# Mutating a minibinder against a pentapeptide repeat protein

The target is a pentapeptide repeat-containing protein from Paludibaculum.

Target sequence: MANPEHLYILQQGVPGWNNWRSRNPEDRPDFSGADLVGKDLSGADLSRGNFQGADLTGANLTGCDLRVANLTAARLPAAILIRANLGLADLIDADLRAANLTSACLNGANLRRADLSESTLFETDLSRARLIDTRLSKADLKRADLRGAVLV

Starting binder: MKEFTFRIEFPNGSSEDFTLTLDNFDELLKEIKEVLKENGEPETLEEIISILQTLKESLKEEEE

Here is the predicted structure of the unmutated complex.
């Protein structure tokens, strides 16, 4: 389950969280199972963070660094991920229905069994992403980059 | 953008790249059906069809 100290620091605001990250580069954020519904986390350094099973429904993650994050089974319906960096993130079984991923980077991300139905993937970098058993019904993929992405 | 290039991986670790355009949807589906059948994975075809239809709709909207 989530580290209560990390939750406390994050709740004080993104600038303080980012400062703590810069001073604690070896610590990996732990928000597993956390309730982050509707939180404004825009611009946060969440790289390498553990969000397994976290609830990020409707969260604002605009411009977040989520590289190499563990988002397995995370709930992100309607999350705002505009320009977020999810490179090499693990999104196996993640719920991203109706998420806005405009201009996000998902280069090399693992989206196996993720649900991206009704999401916005306009100009999204999905190159080398793994989209095995991924749901994309009604997703907007205009100008997305799928070079090297695996669909099966 | 008038095309999507993507990859299909097979159980033996090999892979093949495909390119979808507005002009080749039916022919591409036929090719993918044959490749999936040859590699013993006909059950994944329905998922591929769904994804390709979504990509085709995105190409149509970009053209318009």
């Amino acid at each position: 389950m989530a580290n209560p100290e990390h939750l406390y620091i994050l709740q004080q605001g993104v600038p303080g969280w980012n400062n703590w990250r810069s001073r604690n580069p070896e610590d990996r954020p732990d928000f597993s199972g956390a309730d982050l519904v509707g939180k404004d986390l825009s611009g946060a350094d969440l790289s390498r963070g553990n969000f397994q099973g976290a609830d990020l429904t409707g969260a604002n993650l605009t411009g977040c660094d989520l590289r190499v994050a563990n988002l397995t089974a995370a709930r992100l319906p309607a999350a705002i991920l505009i320009r977020a960096n999810l490179g090499l993130a693990d999104l196996i079984d993640a719920d991203l229905r109706a998420a806005n991923l405009t201009s996000a980077c998902l280069n090399g991300a693992n989206l196996r069994r993720a649900d991206l139905s009704e999401s916005t993937l306009f100009e999204t970098d999905l190159s080398r992403a793994r989209l095995i058993d991924t749901r994309l019904s009604k997703a907007d993929l205009k100008r997305a980059d799928l070079r090297g992405a695996v669909l099966v | 953008m008038k095309e999507f290039t993507f990859r299909i991986e097979f159980p033996n670790g090999s892979s093949e790249d495909f390119t979808l355009t507005l002009d080749n949807f039916d022919e591409l589906l036929k090719e993918i059906k044959e490749v999936l059948k040859e590699n013993g994975e006909p059950e994944t075809l329905e998922e591929i069809i769904s994804i390709l239809q979504t990509l085709k709709e995105s190409l149509k909207e970009e053209e318009e």

All structures and binding effects here come from computation rather than measurement.

## Trial 1: L55W and E61D

How would L55W with E61D change the binder's engagement with the target? Predicted engagement weakens sharply, and no reliable complex emerges. Leu55, in the binder's second helix, nestles against target Leu141 and Leu146, where tryptophan may be too bulky. Shortening Glu61 could also disturb its salt bridge to target Lys142.

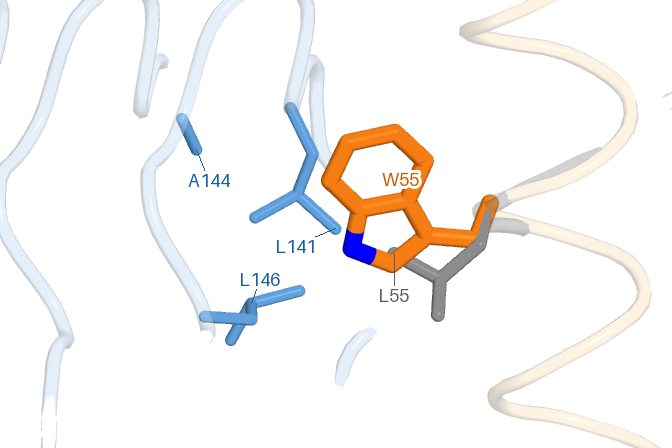
L55W overlaid on the earlier pose near Leu141, Ala144 and Leu146, with the old side chain gray, the new one orange and target residues blue. Only one of the repeated predictions is pictured each time, with dashes for its possible hydrogen bonds; the text follows the consensus of the predictions, so the two can differ.

## Trial 2: T54V and E62R

Are T54V and E62R likely to strengthen binding? No, they probably weaken it greatly, leaving the binder's position uncertain. Valine removes the hydroxyl from Thr54, which touches target Leu136 and Ala139. The likelier problem is arginine, which puts a positive charge where Glu62 pairs with target Arg143.

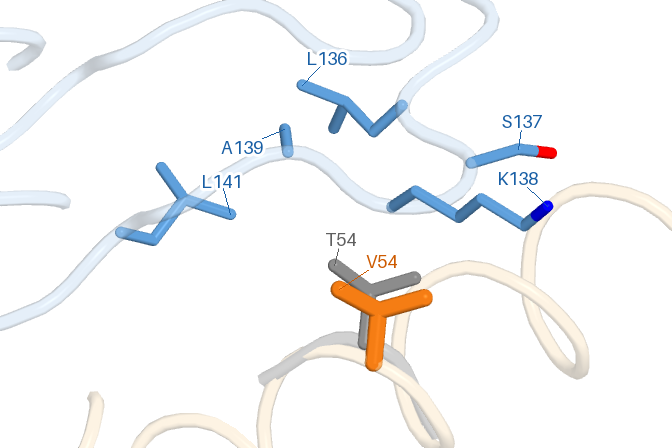
T54V overlaid on the earlier pose beside target Leu136 and Ala139.

## Trial 3: R7V and E47N

What effect do R7V and E47N have? A very unfavourable one is predicted, with no dependable docking. Arg7, on the binder's first strand, lies against target Gly148 and Val150 and makes backbone hydrogen bonds to Ala149 and Leu151. Valine may cover that surface poorly, although Glu47, beside target Asp133, changes too.

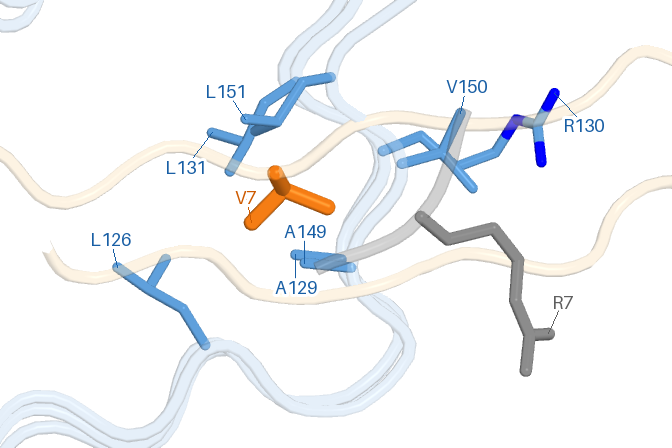
R7V overlaid on the earlier pose near target Ala149, Val150 and Leu151.

## Trial 4: T5S and L28T

Is the T5S, L28T variant worse at binding than the running best? No, they are predicted to be comparable. Serine keeps Thr5's hydrogen bond to target Arg147, which uses only backbone atoms, and position 28 in the first helix makes no lasting target contact. Binder contacts with target Gly148 and Ala139 lapse, and the starting design stays the running best.

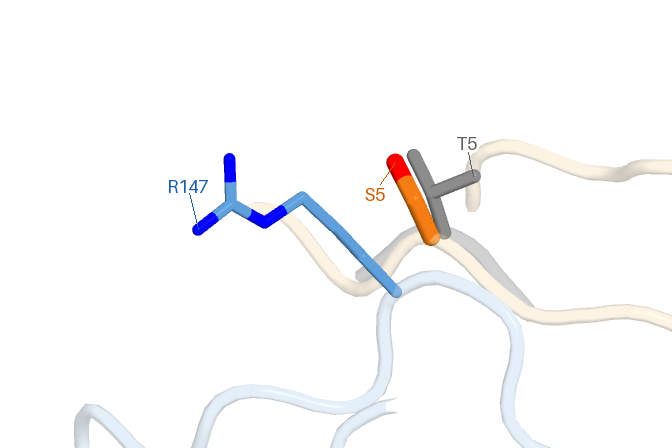
T5S beside target Arg147.

## Trial 5: T44K and E61T

Would a colleague be right to expect poorer binding from T44K with E61T? No, predicted binding is stronger, and this becomes the running best. Lys44 rests against target Val152, as threonine did. Thr61 only grazes target Lys142, giving up a salt bridge but removing a negative charge near target Asp140. That relief may help, though either mutation could be responsible.

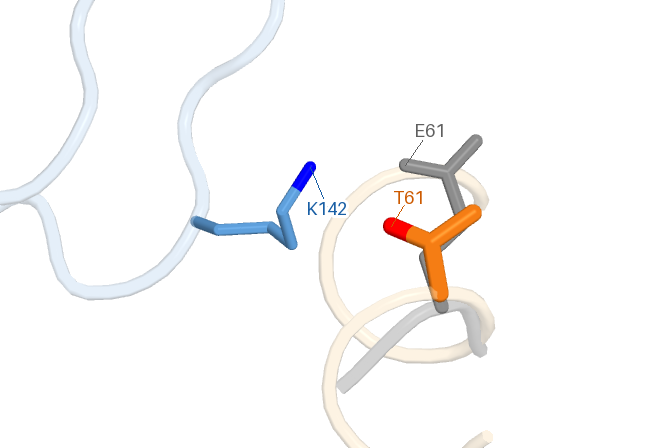
E61T beside target Lys142.

## Trial 6: R7M and S58Q

How do R7M and S58Q alter recognition of the target? Modelled recognition worsens greatly, with no trustworthy arrangement. Methionine would remove Arg7's repulsion with target Arg128, but any benefit is lost. Ser58 hydrogen-bonds to the backbone of target Leu141 and sits against Lys142, a spot that may be too tight for glutamine.

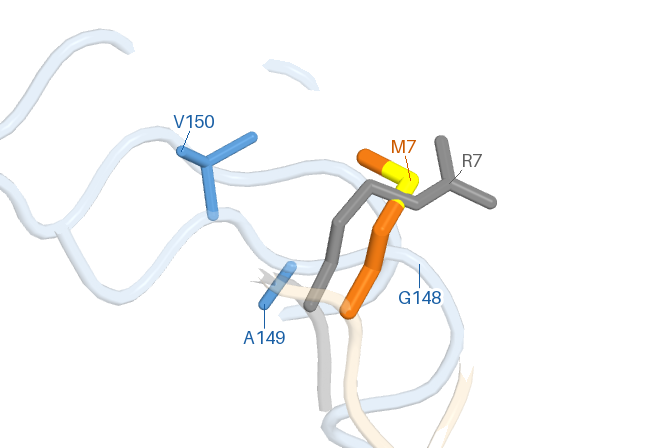
R7M near target Gly148, Ala149 and Val150.

## Trial 7: E9D and L55H

What would E9D with L55H do to engagement? It falls steeply in the prediction, and the binder finds no definite placement. Glu9 forms a salt bridge with target Arg130, which the shorter aspartate may struggle to reach. Histidine brings a polar ring against target Leu141 and Leu146, plausibly a poorer match than Leu55.

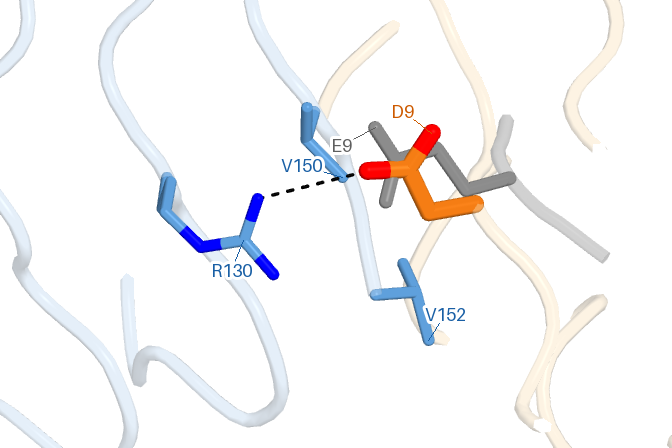
E9D near target Arg130, Val150 and Val152.

## Trial 8: T5S and S58D

Is tighter binding likely from T5S with S58D? No, much weaker binding is predicted, without a credible complex. Since trial 4 tolerates T5S, suspicion falls on S58D. Aspartate cannot donate a hydrogen bond to the backbone of target Leu141 as serine's hydroxyl can, and it adds negative charge near target Asp140.

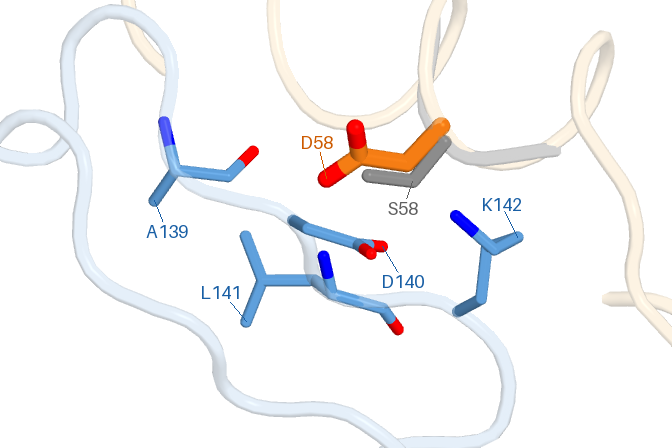
S58D overlaid on the earlier pose near target Asp140, Leu141 and Lys142.

## Trial 9: T5V and I8R

How should we characterise T5V with I8R? The pair is strongly unfavourable in the model, which cannot settle on a bound structure. Valine could in principle keep Thr5's backbone bond to target Arg147. Replacing Ile8 with a long, charged arginine against hydrophobic target Val152 seems more disruptive.

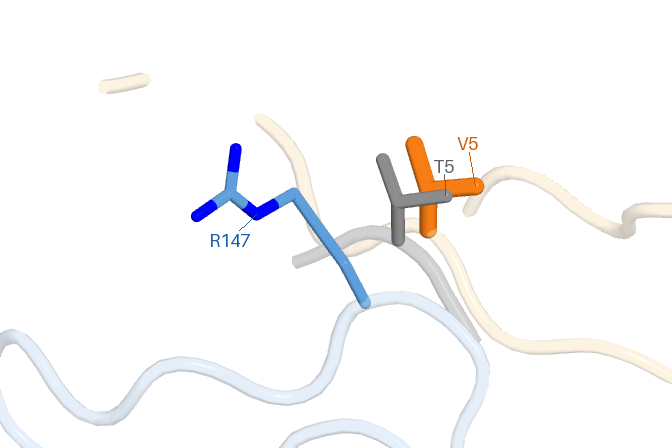
T5V beside target Arg147.

## Trial 10: E9R and K44Q

Does the E9R, K44Q variant bind worse than the running best? Yes, far worse by prediction, and its placement is unreliable. Arg9 would face target Arg130 with a like charge in place of a salt bridge. Glutamine may also alter Lys44's contact with target Val152.

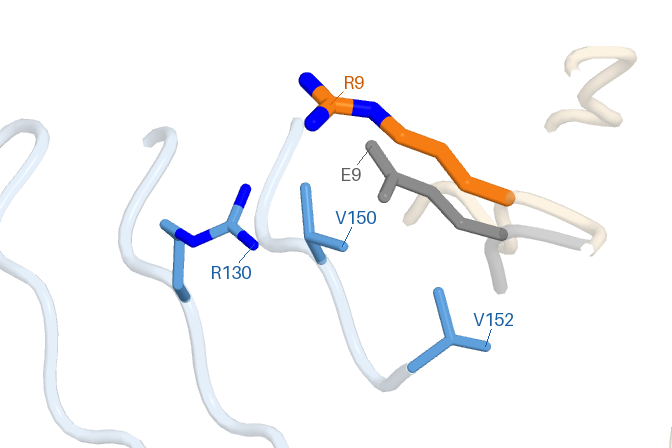
E9R near target Arg130, Val150 and Val152.

## Trial 11: E47R and E62D

Is it true that E47R with E62D binds more poorly? No, it is predicted to bind much more strongly, and it becomes the running best. Glu47 hydrogen-bonds to the backbone of target Asp133 but sits near its negative side chain, whereas Arg47 forms a salt bridge with it. Asp62 preserves the contact with target Lys142 and the salt bridge to Arg143. Ending the repulsion is an appealing explanation, but Asp62 may contribute too.

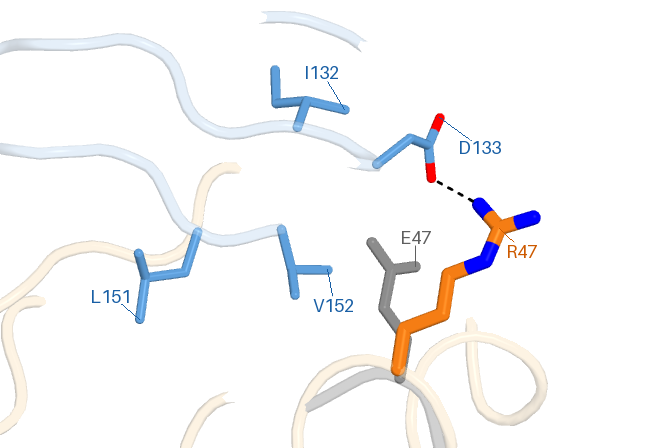
E47R near target Ile132 and Asp133.

## Trial 12: I8L and E9R

How does recognition change with I8L and E9R? It is predicted to worsen. Leu8 still touches target Val152. Arg9 keeps the contact with target Val150 and the backbone bond to Val152, but the salt bridge to Arg130 disappears, a plausible cause. In the helix, binder Ile48 loses target Leu151 while Ile51 gains Leu136.

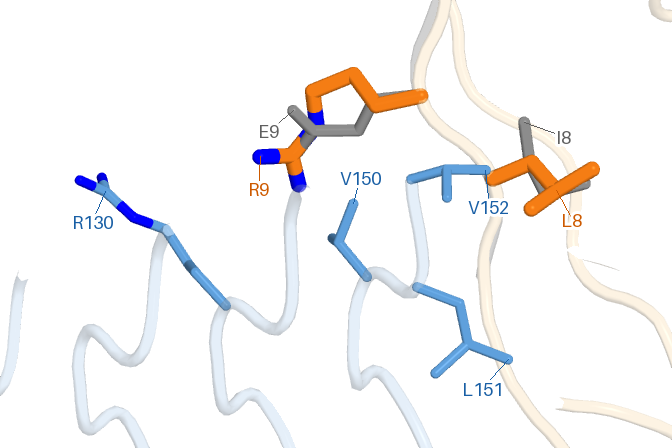
E9R and I8L near target Arg130, Val150 and Val152.

## Trial 13: T5S and L29V

Would T5S with L29V change engagement? Predicted engagement is essentially unchanged, so the running best stands. Ser5 again holds the backbone bond to target Arg147, and neither leucine nor valine at position 29 steadily touches the target.

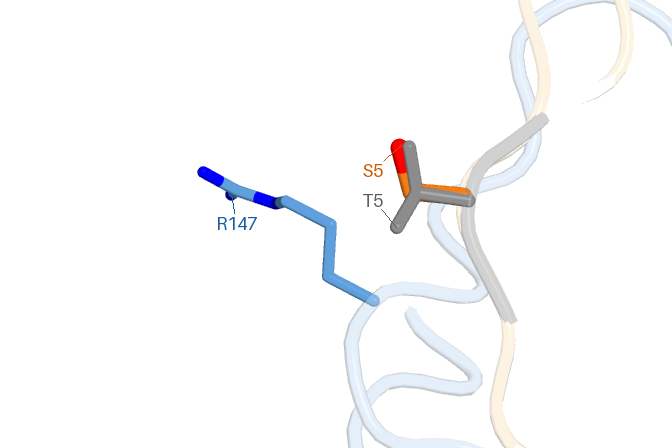
T5S next to target Arg147.

## Trial 14: L36I and D62E

Are L36I and D62E likely to improve binding? No, they probably weaken it. Position 36, in the first helix, makes no stable target contact with either side chain. Glu62 still touches target Lys142 but loses the salt bridge to Arg143. Glutamate makes that bridge in earlier designs, so any advantage of aspartate seems to depend on its surroundings.

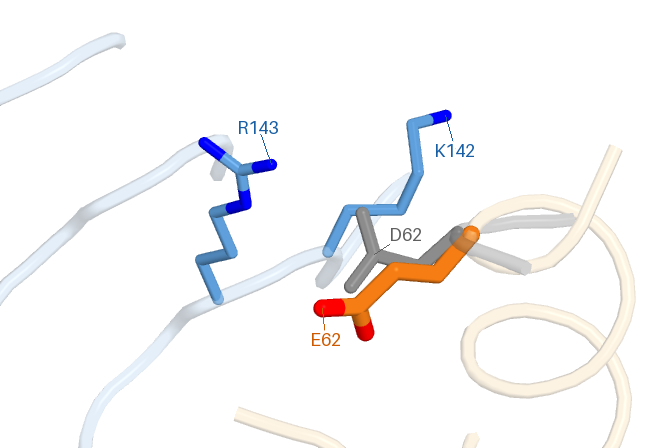
D62E beside target Lys142 and Arg143.

## Trial 15: L36I and R47N

What is the effect of L36I with R47N? It is favourable: predicted binding improves, giving a new running best. This time Ile36 reaches target Val152, and Asn47 trades the salt bridge with target Asp133 for a hydrogen bond to the backbone of Thr134. Binder Ile51 shifts from target Leu151 to Leu136, and Thr54 gains Ala139.

Both new residues also appear in unsuccessful variants, in trials 3 and 14, so the benefit may depend on their partners.

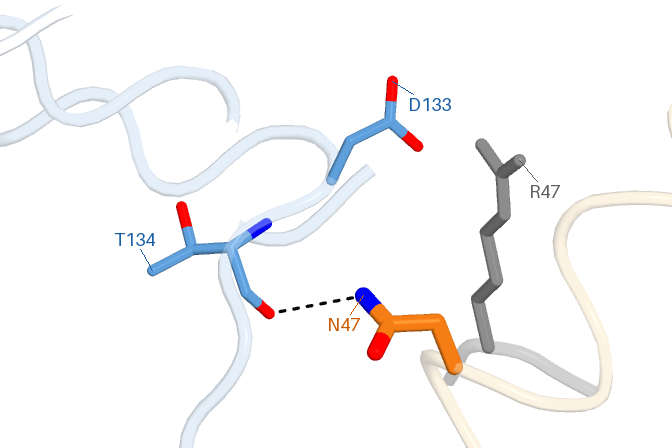
R47N beside target Asp133 and Thr134.

## Trial 16: F6M and I51V

Is the F6M, I51V variant a poorer binder than the running best? Yes, according to the prediction. Phe6 lies against target Leu151, whereas Met6 meets Leu146 instead. Val51 keeps target Leu136 and adds Leu151, while binder Lys44 loses Val152. The contacts offer no clear explanation, though smaller side chains may fill the interface less snugly.

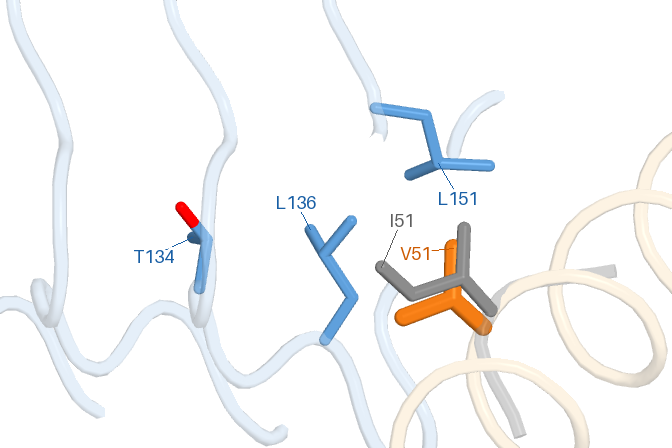
I51V near target Thr134, Leu136 and Leu151.

## Trial 17: F4K and T5S

Should we believe someone who says F4K with T5S binds more poorly? Yes, the predicted loss is large. Phe4 covers target Leu141, Ala144 and Leu146, while Lys4 instead hydrogen-bonds to the backbones of Leu141 and Ala144. Binder Asp62 gains a hydrogen bond, but Met1, Arg7 and Ser58 each lose a contact. Ser5 keeps its bond to target Arg147 and is tolerated in trials 4 and 13, so the lost aromatic packing is the likely cause.

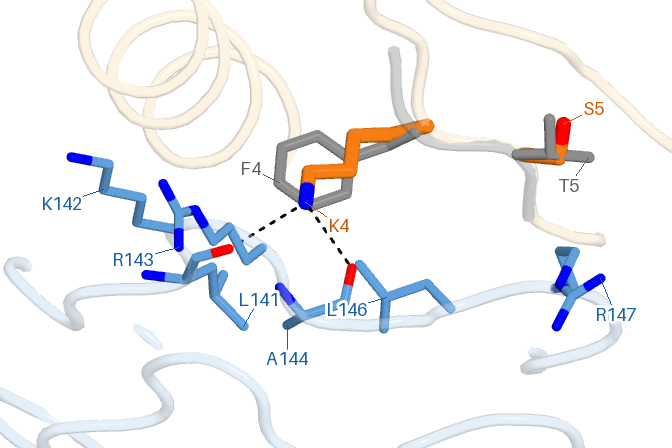
F4K and T5S near target Leu141, Ala144, Leu146 and Arg147.

## What this target wants

The best design overall comes from trial 15. It carries L36I, T44K, E47N, E61T and E62D, has a confidently modelled interface and is predicted to bind far better than the start.

Final binder: MKEFTFRIEFPNGSSEDFTLTLDNFDELLKEIKEVIKENGEPEKLENIISILQTLKESLKTDEE

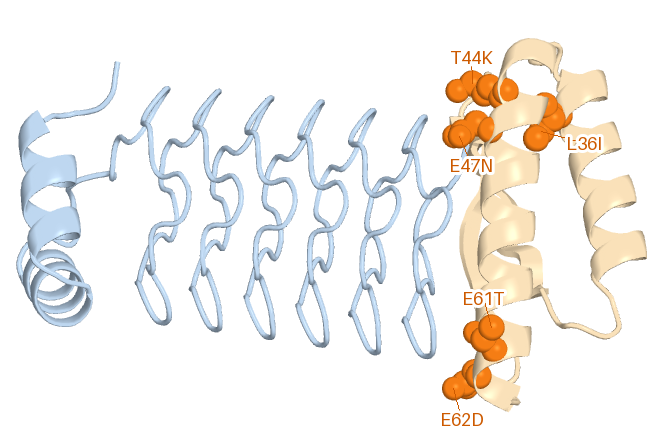
The final complex, with the target pale blue, the binder pale orange and side chains that differ from the start as orange spheres.

The predictions favor a binder strand that pairs, through the backbones of positions 5, 7 and 9, with target Arg147, Ala149, Leu151 and Val152. Position 5 accepts threonine or serine, while both variants replacing Arg7 fare badly.

Hydrophobic side chains carry much of the remaining interface. Binder Phe4 and Leu55 cover target Leu141 and Leu146, Phe6 and Ile48 meet Leu151, Ile51 meets Leu136, and Ile8, Ile36, Ile48 and Lys44 gather around Val152.

Among polar residues, the predictions favor binder Glu9 opposite target Arg130, Asp62 opposite Arg143, and a small hydrogen-bond donor, Ser58, at the backbone of Leu141. The better designs have asparagine or arginine at position 47 and neutral threonine at 61.

With the caution that every mutation is tested in a pair, the predictions argue against charged residues at binder positions 4 and 8, bulky or polar rings at 55, larger side chains at 58, positive charge at 9 or 62, and acids near target Asp133 or Asp140.